# Fitting a nanobody to a molybdopterin dinucleotide-binding domain-containing protein

The site on this molybdopterin dinucleotide-binding domain-containing protein posed a mixed chemical problem. Hydrophobic helical surfaces lay beside loops bearing charges and exposed backbone, so a binder had to cover the former while satisfying the polar groups it buried. All structures and outcomes here were computed, and none was checked by experiment.

Target sequence: MEMLANTVRMVDHDQAKELAFGDNTSLKENLAIGLMNPTDFKKLNLFQDSNIKLTNNFGMVIIKAKQDDNIPLGIINIPLSIWANQITGIENNELIYKNIRVEVEATKAAVLDFEDLLKSIRD

Starting nanobody: QLQLVESGGGLVQAGGSLRLSCTASGSPLWMGWFRQGPGKEREFVASINVADGGTYYADSVKGRFTISRDNAKNTLYLQMNSLKSEDTAVYYCAAIAKGPSGRQSLHWGKGTRVTVSS

Predicted structure:
């Protein structure tokens, strides 16, 4: 299913501070997520704790799908992170991190933790 | 090639402050600090996403450490306050760059030593 991905800043507006995460597991649980409308979630036949694979010309990433009523149809919001950066890219000398075309599908594959993801981007 | 040069490490008394710097020679998308204490595995400390300035911290440093970046100088900072003996470590700067084809590369600095004496 084709969607538009937006990478977003996860900020607690009441605290004016960034979220704090205690270890690799906390980083993955809070950042390796994609928020989508319940209608799109149902269209993908997803369940609680379902993982999704996002693919485009820039790369591929596996993240956990979460429902959010406030997300427009056809949109997936992803915290800007090393996971989200897998599907961001550069075109015409500009960073592309908003309105990114992605192919989205359900997967049983695991979300890589922070350290394994870092290892996967060493060339 | 992206190169990272750290500075600012040293010996400091518990409760004291220290500021680390890391200058990058390219245009990273993401920068972060990691540390490795004696006999321990390397652990995440803090990171910043260059596009939106978003920051993330390990729980062990929340409220004591502040990561920031000077975009004009392409320099990453880590302000470390209220230092504890468990903060003793070699601190490493890290950065991720992405090329036109979407190819990513992860770069590490050589590290700068921080020793917190009680």
């Amino acid at each position: 299913m084709e969607m538009l991905a937006n990478t977003v800043r996860m900020v607690d507006h009441d605290q004016a501070k960034e979220l704090a995460f205690g270890d690799n597991t906390s980083l993955k649980e809070n950042l390796a997520i994609g928020l989508m409308n319940p209608t799109d979630f149902k269209k993908l036949n997803l369940f609680q704790d379902s993982n999704i694979k996002l693919t485009n010309n820039f790369g591929m990433v596996i993240i956990k799908a979460k429902q959010d009523d406030n997300i427009p149809l056809g949109i997936i919001n992803i915290p800007l992170s090393i996971w989200a950066n897998q599907i961001t890219g550069i075109e015409n000398n500009e960073l592309i991190y908003k309105n990114i075309r992605v192919e989205v599908e359900a997967t049983k594959a695991a979300v890589l933790d922070f350290e394994d993801l870092l290892k996967s981007i060493r060339d | 090639q992206l190169q990272l040069v750290e500075s600012g490490g040293g010996l400091v008394q518990a409760g004291g402050s220290l500021r680390l710097s890391c200058t990058a020679s390219g245009s990273p998308l993401w920068m972060g600090w990691f540390r490795q204490g004696p006999g321990k595995e390397r652990e995440f400390v803090a990171s910043i996403n260059v596009a939106d300035g978003g920051t993330y911290y390990a729980d062990s440093v929340k409220g004591r450490f502040t990561i920031s970046r000077d975009n004009a100088k392409n320099t990453l900072y880590l302000q470390m306050n209220s230092l504890k003996s468990e903060d003793t470590a070699v601190y490493y700067c890290a950065a991720i760059a992405k090329g036109p084809s979407g190819r990513q590369s992860l770069h590490w600095g050589k590290g700068t030593r921080v020793t917190v004496s009680s």

Numbering runs sequentially along each chain, without an antibody scheme. Mutated residues always belong to the binder. Each candidate was compared with the parent sequence, the best design up to that point.

## Around target Leu80 and Ile121

The first candidate combined Asp52→Asn and Gly102→Ile. Asp52 had rested against target Arg9 and Leu80, while Gly102 grazed target Phe58. The predicted effect was strongly negative, and no reliable binding arrangement emerged. Losing either a charge near arginine or a flexible glycine may have been responsible.

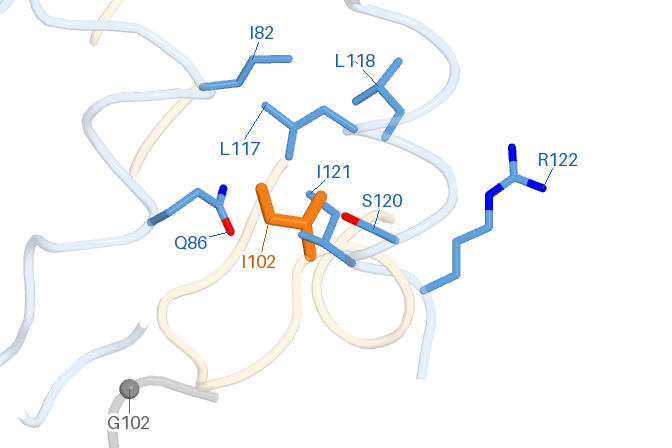
Gly102→Ile overlaid on the parent's pose, with the old residue gray, the new orange, and target residues including Ile82, Gln86 and Ile121 blue. The close-ups each come from a single predicted structure, whose polar contacts are dashed; the description keeps to bonds found in a majority of the models.

Next came Tyr56→Phe, Gln104→Met and Ser105→Thr. Tyr56 had touched target Leu31 and hydrogen-bonded to the Leu80 backbone. Gln104 hydrogen-bonded to target Gln86 and met Ile121, which Ser105 brushed. The set was predicted to be severely damaging. The binder could not be placed confidently, perhaps because two hydrogen-bonding groups had gone.

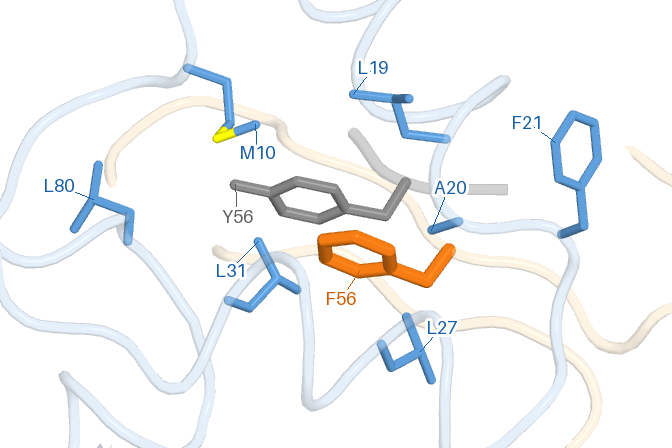
Tyr56→Phe among target Leu19, Phe21, Leu31 and Leu80.

Ala51→Phe and Gln104→Tyr enlarged residues that had contacted target Tyr97 and target Gln86 and Ile121, respectively. A large negative effect was predicted, with no dependable pose. Either ring may have crowded the interface.

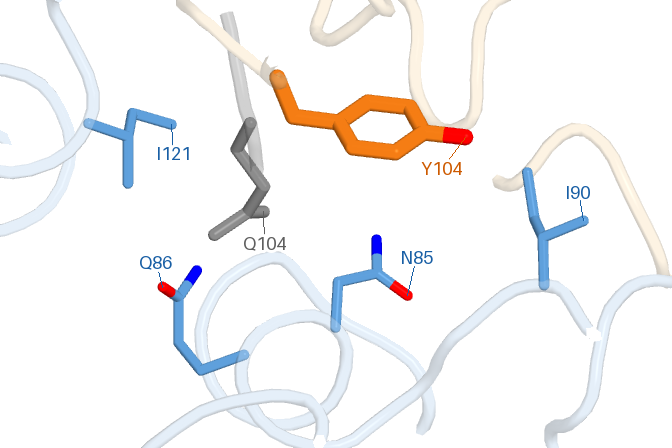
Gln104→Tyr overlaid on the parent's pose near target Gln86 and Ile121.

Leu29→Phe was paired with Asn49→Ser. Leu29 had leaned on target Leu95, while Asn49 touched target Leu80 and hydrogen-bonded to its backbone. The pair was predicted to be damaging. Phe29 met target Asn85 instead, Ser49 kept the contact without the bond, and binder Ala51 left target Tyr97, suggesting a looser fit.

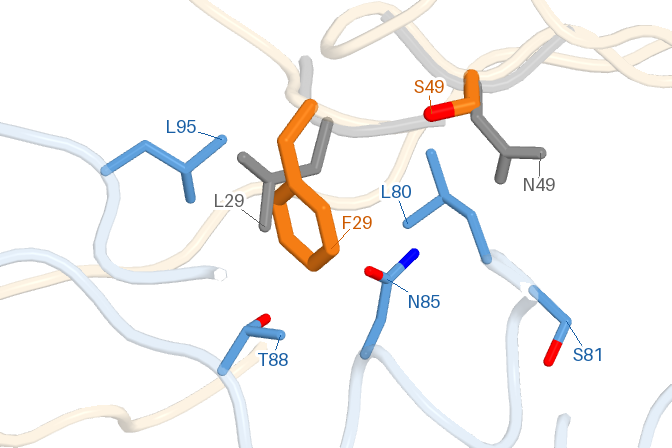
Leu29→Phe and Asn49→Ser near target Leu80, Asn85 and Leu95.

Gly99→Ser and Leu106→Ile changed a glycine that skimmed target Ile90 and a leucine nestled against target Leu118, Ile121 and Arg122. They were predicted to be tolerated, without gain, and were not kept. Ser99 had no stable partner. Ile106 touched target Ile121 and Asp123, and a backbone hydrogen bond with Arg122 perhaps offset the loss of Leu118.

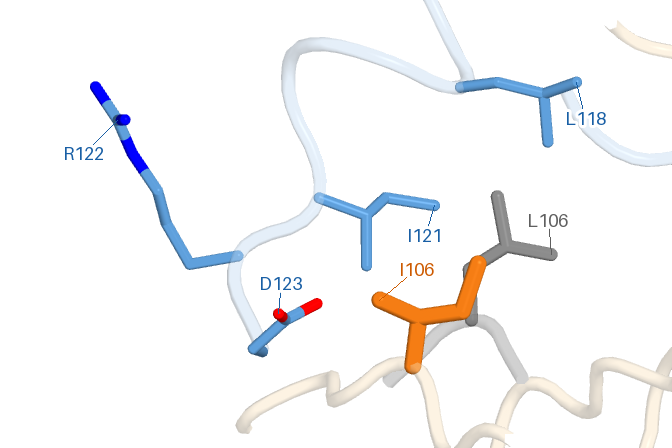
Leu106→Ile beside target Leu118, Ile121, Arg122 and Asp123.

Asn49→Ser returned with Pro100→Val, altering the asparagine bonded to target Leu80 and a proline at the edge of target Ile90. The predicted effect was sharply negative. No convincing complex formed, possibly reflecting a lost hydrogen bond or a less rigid loop.

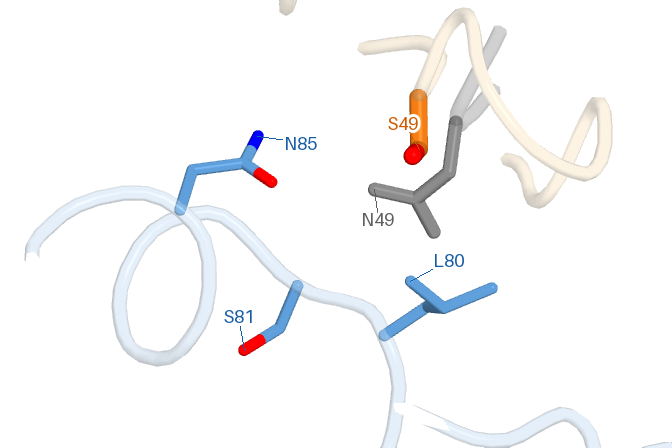
Asn49→Ser near target Leu80, Ser81 and Asn85.

Another candidate carried Tyr56→Asn, Arg103→Tyr and Leu106→Thr. On the target, Tyr56 had engaged Leu31 and Leu80, Arg103 had formed a salt bridge with Asp123, and Leu106 had covered Leu118, Ile121 and Arg122. This was predicted to be highly damaging and gave no trustworthy pose. Shrinking two packing residues while removing a charge probably cost too much.

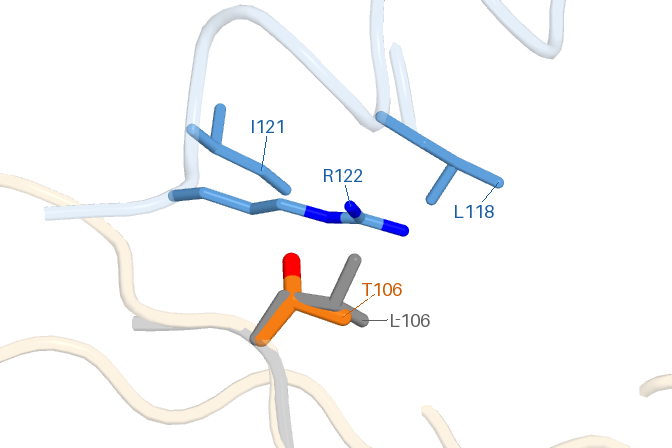
Leu106→Thr overlaid on the parent's pose near target Leu118, Ile121 and Arg122.

Leu29→Ile and Asp52→Gly revisited the leucine on target Leu95 and the aspartate against target Arg9 and Leu80. The predicted effect was positive, and this became the parent sequence. Ile29 reached target Asn85 as well as Leu95, while the Gly52 backbone hydrogen-bonded to target Arg9. Either isoleucine's branched shape or glycine's backbone freedom could have helped.

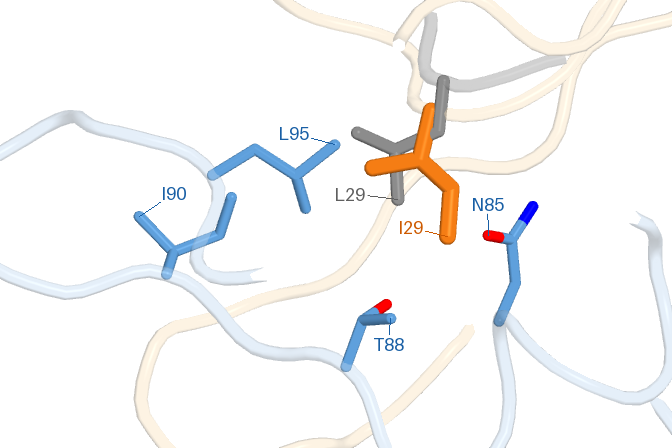
Leu29→Ile near target Asn85, Thr88, Ile90 and Leu95.

Asn49→Phe and Leu106→Asn followed. In the new parent, Asn49 touched target Leu80 and hydrogen-bonded to Asn85, and Leu106 lay on target Leu118 and Ile121. Together they were predicted to be very damaging, leaving the pose unresolved. A bulky ring replacing a hydrogen bond, or an amide facing hydrocarbon, could explain this.

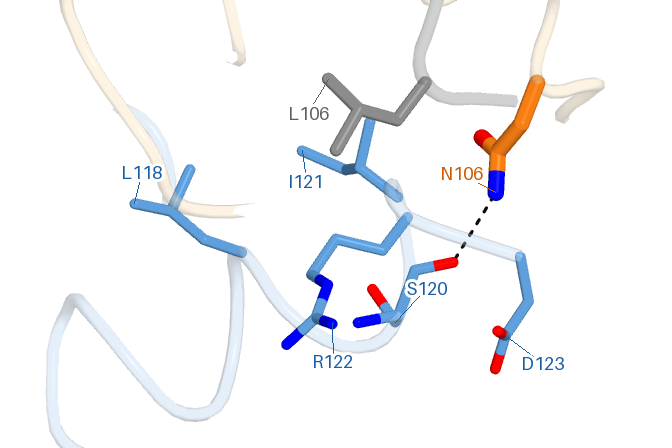
Leu106→Asn beside target Leu118, Ile121 and Arg122.

Asn49→Thr changed the same neighbor of target Leu80 and Asn85, alongside Gly54→Ser at a position lacking a stable contact. Predicted to be advantageous, both entered the parent sequence. Thr49 sat against target Leu80 and Ser81, Ser54 brushed target Arg9 and Leu80, and binder Trp30 regained an earlier contact with target Ile82. These small side chains may have improved the fit without crowding.

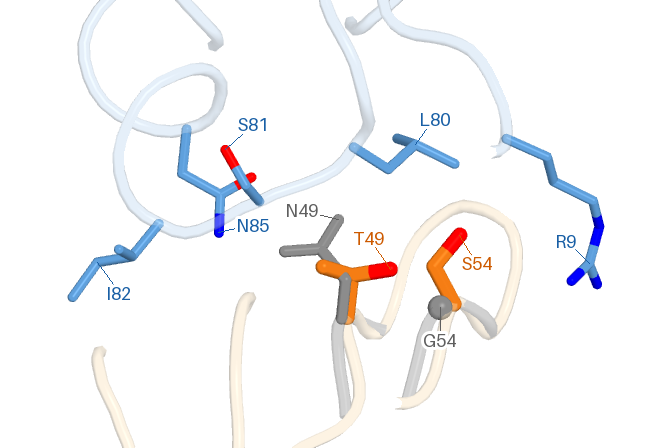
Asn49→Thr and Gly54→Ser near target Arg9, Leu80, Ser81 and Ile82.

## The rim and the target's C-terminus

Pro28→Thr, Ala97→Ser and Arg103→Thr altered residues with no lasting target contact in this parent. Their predicted effect was negative. The replacements found no partners either, although binder Tyr56 gained target Leu19, so the contacts did not explain the decline.

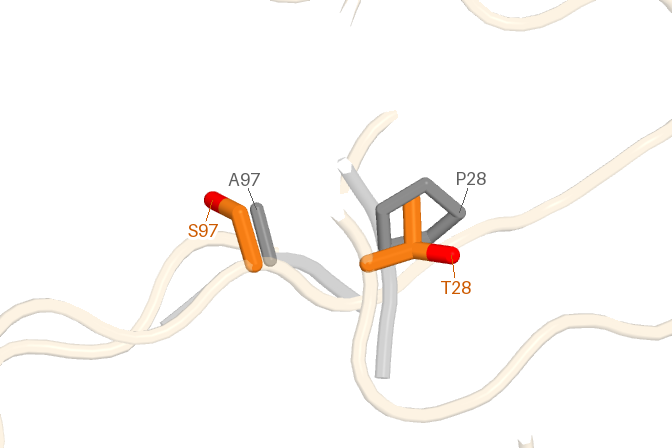
Pro28→Thr and Ala97→Ser, with no target residue close enough to draw.

Pro28→Thr and Ala97→Ser, at two of those unengaged positions, were then tried by themselves. The predicted effect was neutral, and the parent sequence stayed. Neither engaged the target, but binder Val50 gained target Leu95 and binder Tyr56 gained target Leu19. The comparison suggested that Arg103→Thr had been the liability in the preceding combination.

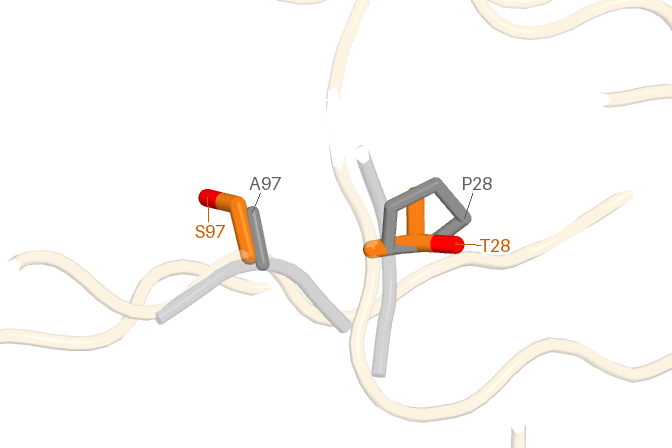
Pro28→Thr and Ala97→Ser, without any target residue in drawing range.

Ser54→Gly and Ser105→Lys replaced one serine that grazed target Arg9 and Leu80 and another that now rested on target Asp123. The predicted effect was strongly negative. Lys105 still met Asp123, and Gly54 only brushed Leu80. Binder Ile29 gained a backbone hydrogen bond to target Asn85, but binder Lys98 lost its packing against target Phe58, hinting at an unfavorable shift of the loops.

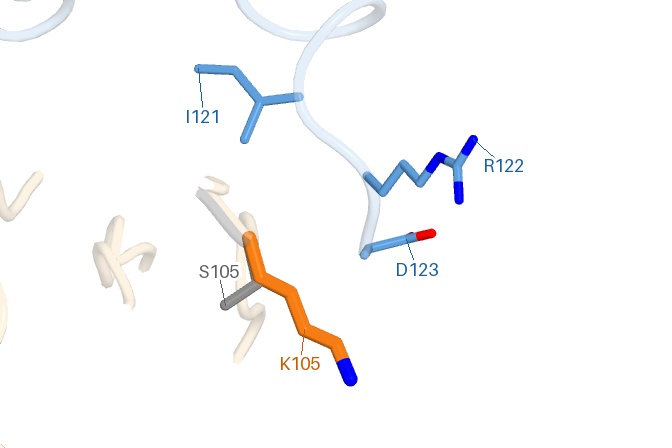
Ser105→Lys beside target Ile121, Arg122 and Asp123.

Ser105→Asp and Leu106→Val changed the serine on target Asp123 and the leucine on target Leu118 and Ile121. This candidate was predicted to be severely damaging. Asp105 merely skimmed target Ile121 and Arg122. Val106 kept Ile121 and bonded backbone to backbone with Arg122, but lost Leu118. Since isoleucine had made a similar trade harmlessly, repulsion between Asp105 and target Asp123 was a plausible cause.

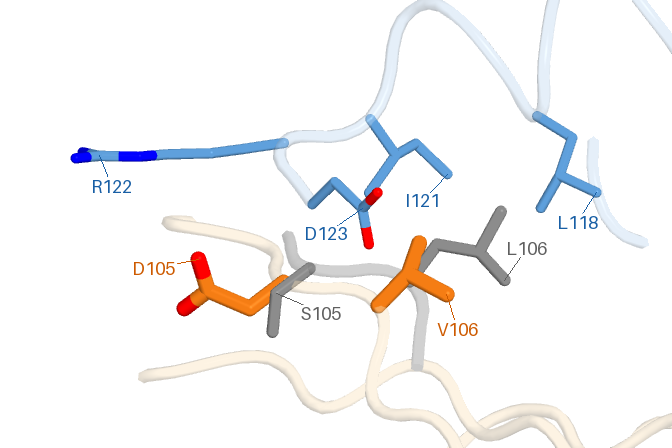
Ser105→Asp and Leu106→Val near target Leu118, Ile121, Arg122 and Asp123.

Ala97→Ser, Gly99→Thr and Arg103→Thr came next. Of the old residues, only Gly99 had even a glancing contact, with target Ile90. The trio was predicted to be advantageous and was carried forward. No new side chain held the target steadily, though binder Val50 gained target Leu95. That contact had also appeared without benefit, so it explained little. Thr99 may have reshaped the loop, but it was never tested alone.

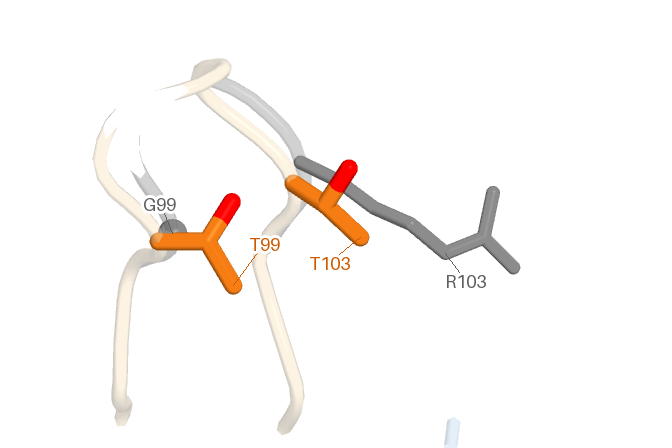
Gly99→Thr and Arg103→Thr, with no target residue near enough to show.

## The surface at target Leu95 and Tyr97

Ile29→Leu and Ala51→Leu altered the isoleucine spanning target Asn85 and Leu95 and the alanine against target Tyr97. A large negative effect was predicted. Leu29 retained only Leu95, while Leu51 reached both Leu95 and Tyr97. Binder Trp30 lost target Ile82 and binder Val50 lost target Leu95, as though added bulk had displaced neighboring contacts.

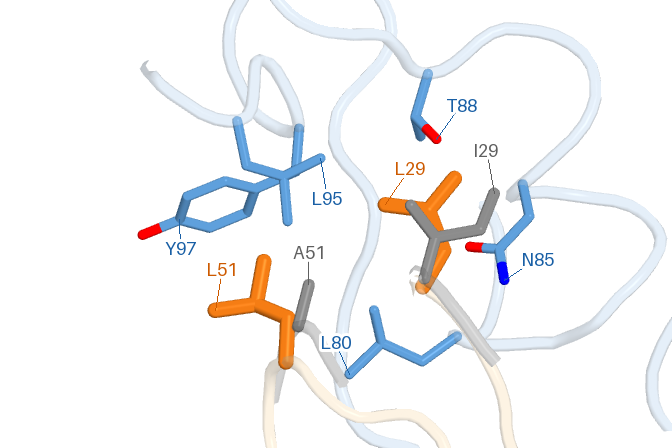
Ile29→Leu and Ala51→Leu near target Asn85, Leu95 and Tyr97.

Ile29→Asn and Ala51→Met changed those same contacts with target Asn85, Leu95 and Tyr97. They were predicted to be highly damaging. Asn29 kept both partners and added a backbone hydrogen bond to Asn85, and Met51 touched Leu95 and Tyr97. However, binder Val50 and Lys98 stopped packing against target Leu95 and Phe58, respectively. Bulk at 51 or polarity at 29 may have outweighed the added contacts.

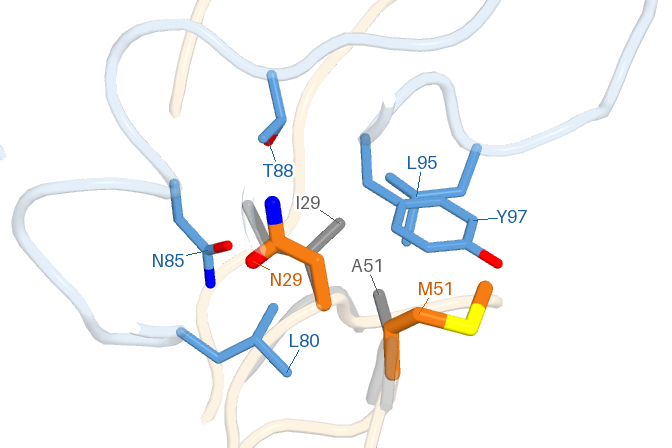
Ile29→Asn and Ala51→Met near target Asn85, Leu95 and Tyr97.

## The whole interface

The best design carried Leu29→Ile, Asn49→Thr, Asp52→Gly, Gly54→Ser, Ala97→Ser, Gly99→Thr and Arg103→Thr. Their combined predicted effect relative to the start was strongly positive, and the interface was modelled with confidence.

Final sequence: QLQLVESGGGLVQAGGSLRLSCTASGSPIWMGWFRQGPGKEREFVASITVAGGSTYYADSVKGRFTISRDNAKNTLYLQMNSLKSEDTAVYYCAAISKTPSGTQSLHWGKGTRVTVSS

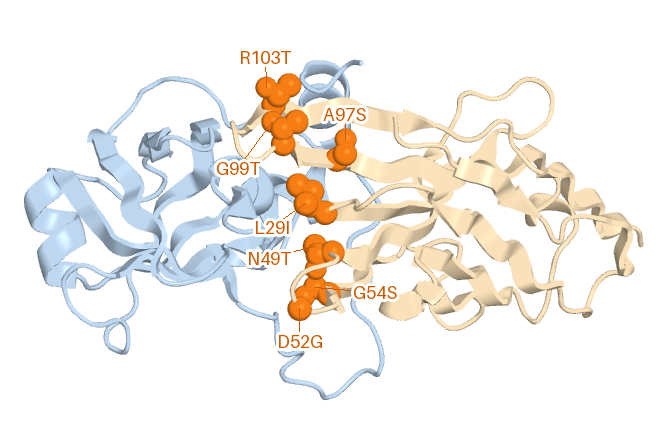
The final complex, with the target pale blue, the binder pale orange and the mutated side chains as orange spheres.

The predictions favored hydrophobic cover for target Ile82, Phe114, Leu118 and Ile121, supplied by binder Trp30, Phe34, Phe44 and Ile96, which were never varied, and by leucine at 106, where isoleucine was tolerated. Around this core, binder Tyr56 and Lys98 hydrogen-bonded to the target's backbone, and Gln104 to target Gln86.

They also favored compact binder residues elsewhere: branched Ile29 against target Asn85 and Leu95, Thr49 and Ser54 beside target Leu80, Ala51 against target Tyr97, and Gly52 offering its backbone to target Arg9. They disfavored candidates with bulk at 51, serine or phenylalanine at 49, a charge at 105, a smaller or polar residue at 106, or replacements for Tyr56 and Gln104. Because mutations came in groups, these preferences for individual positions remain inferences.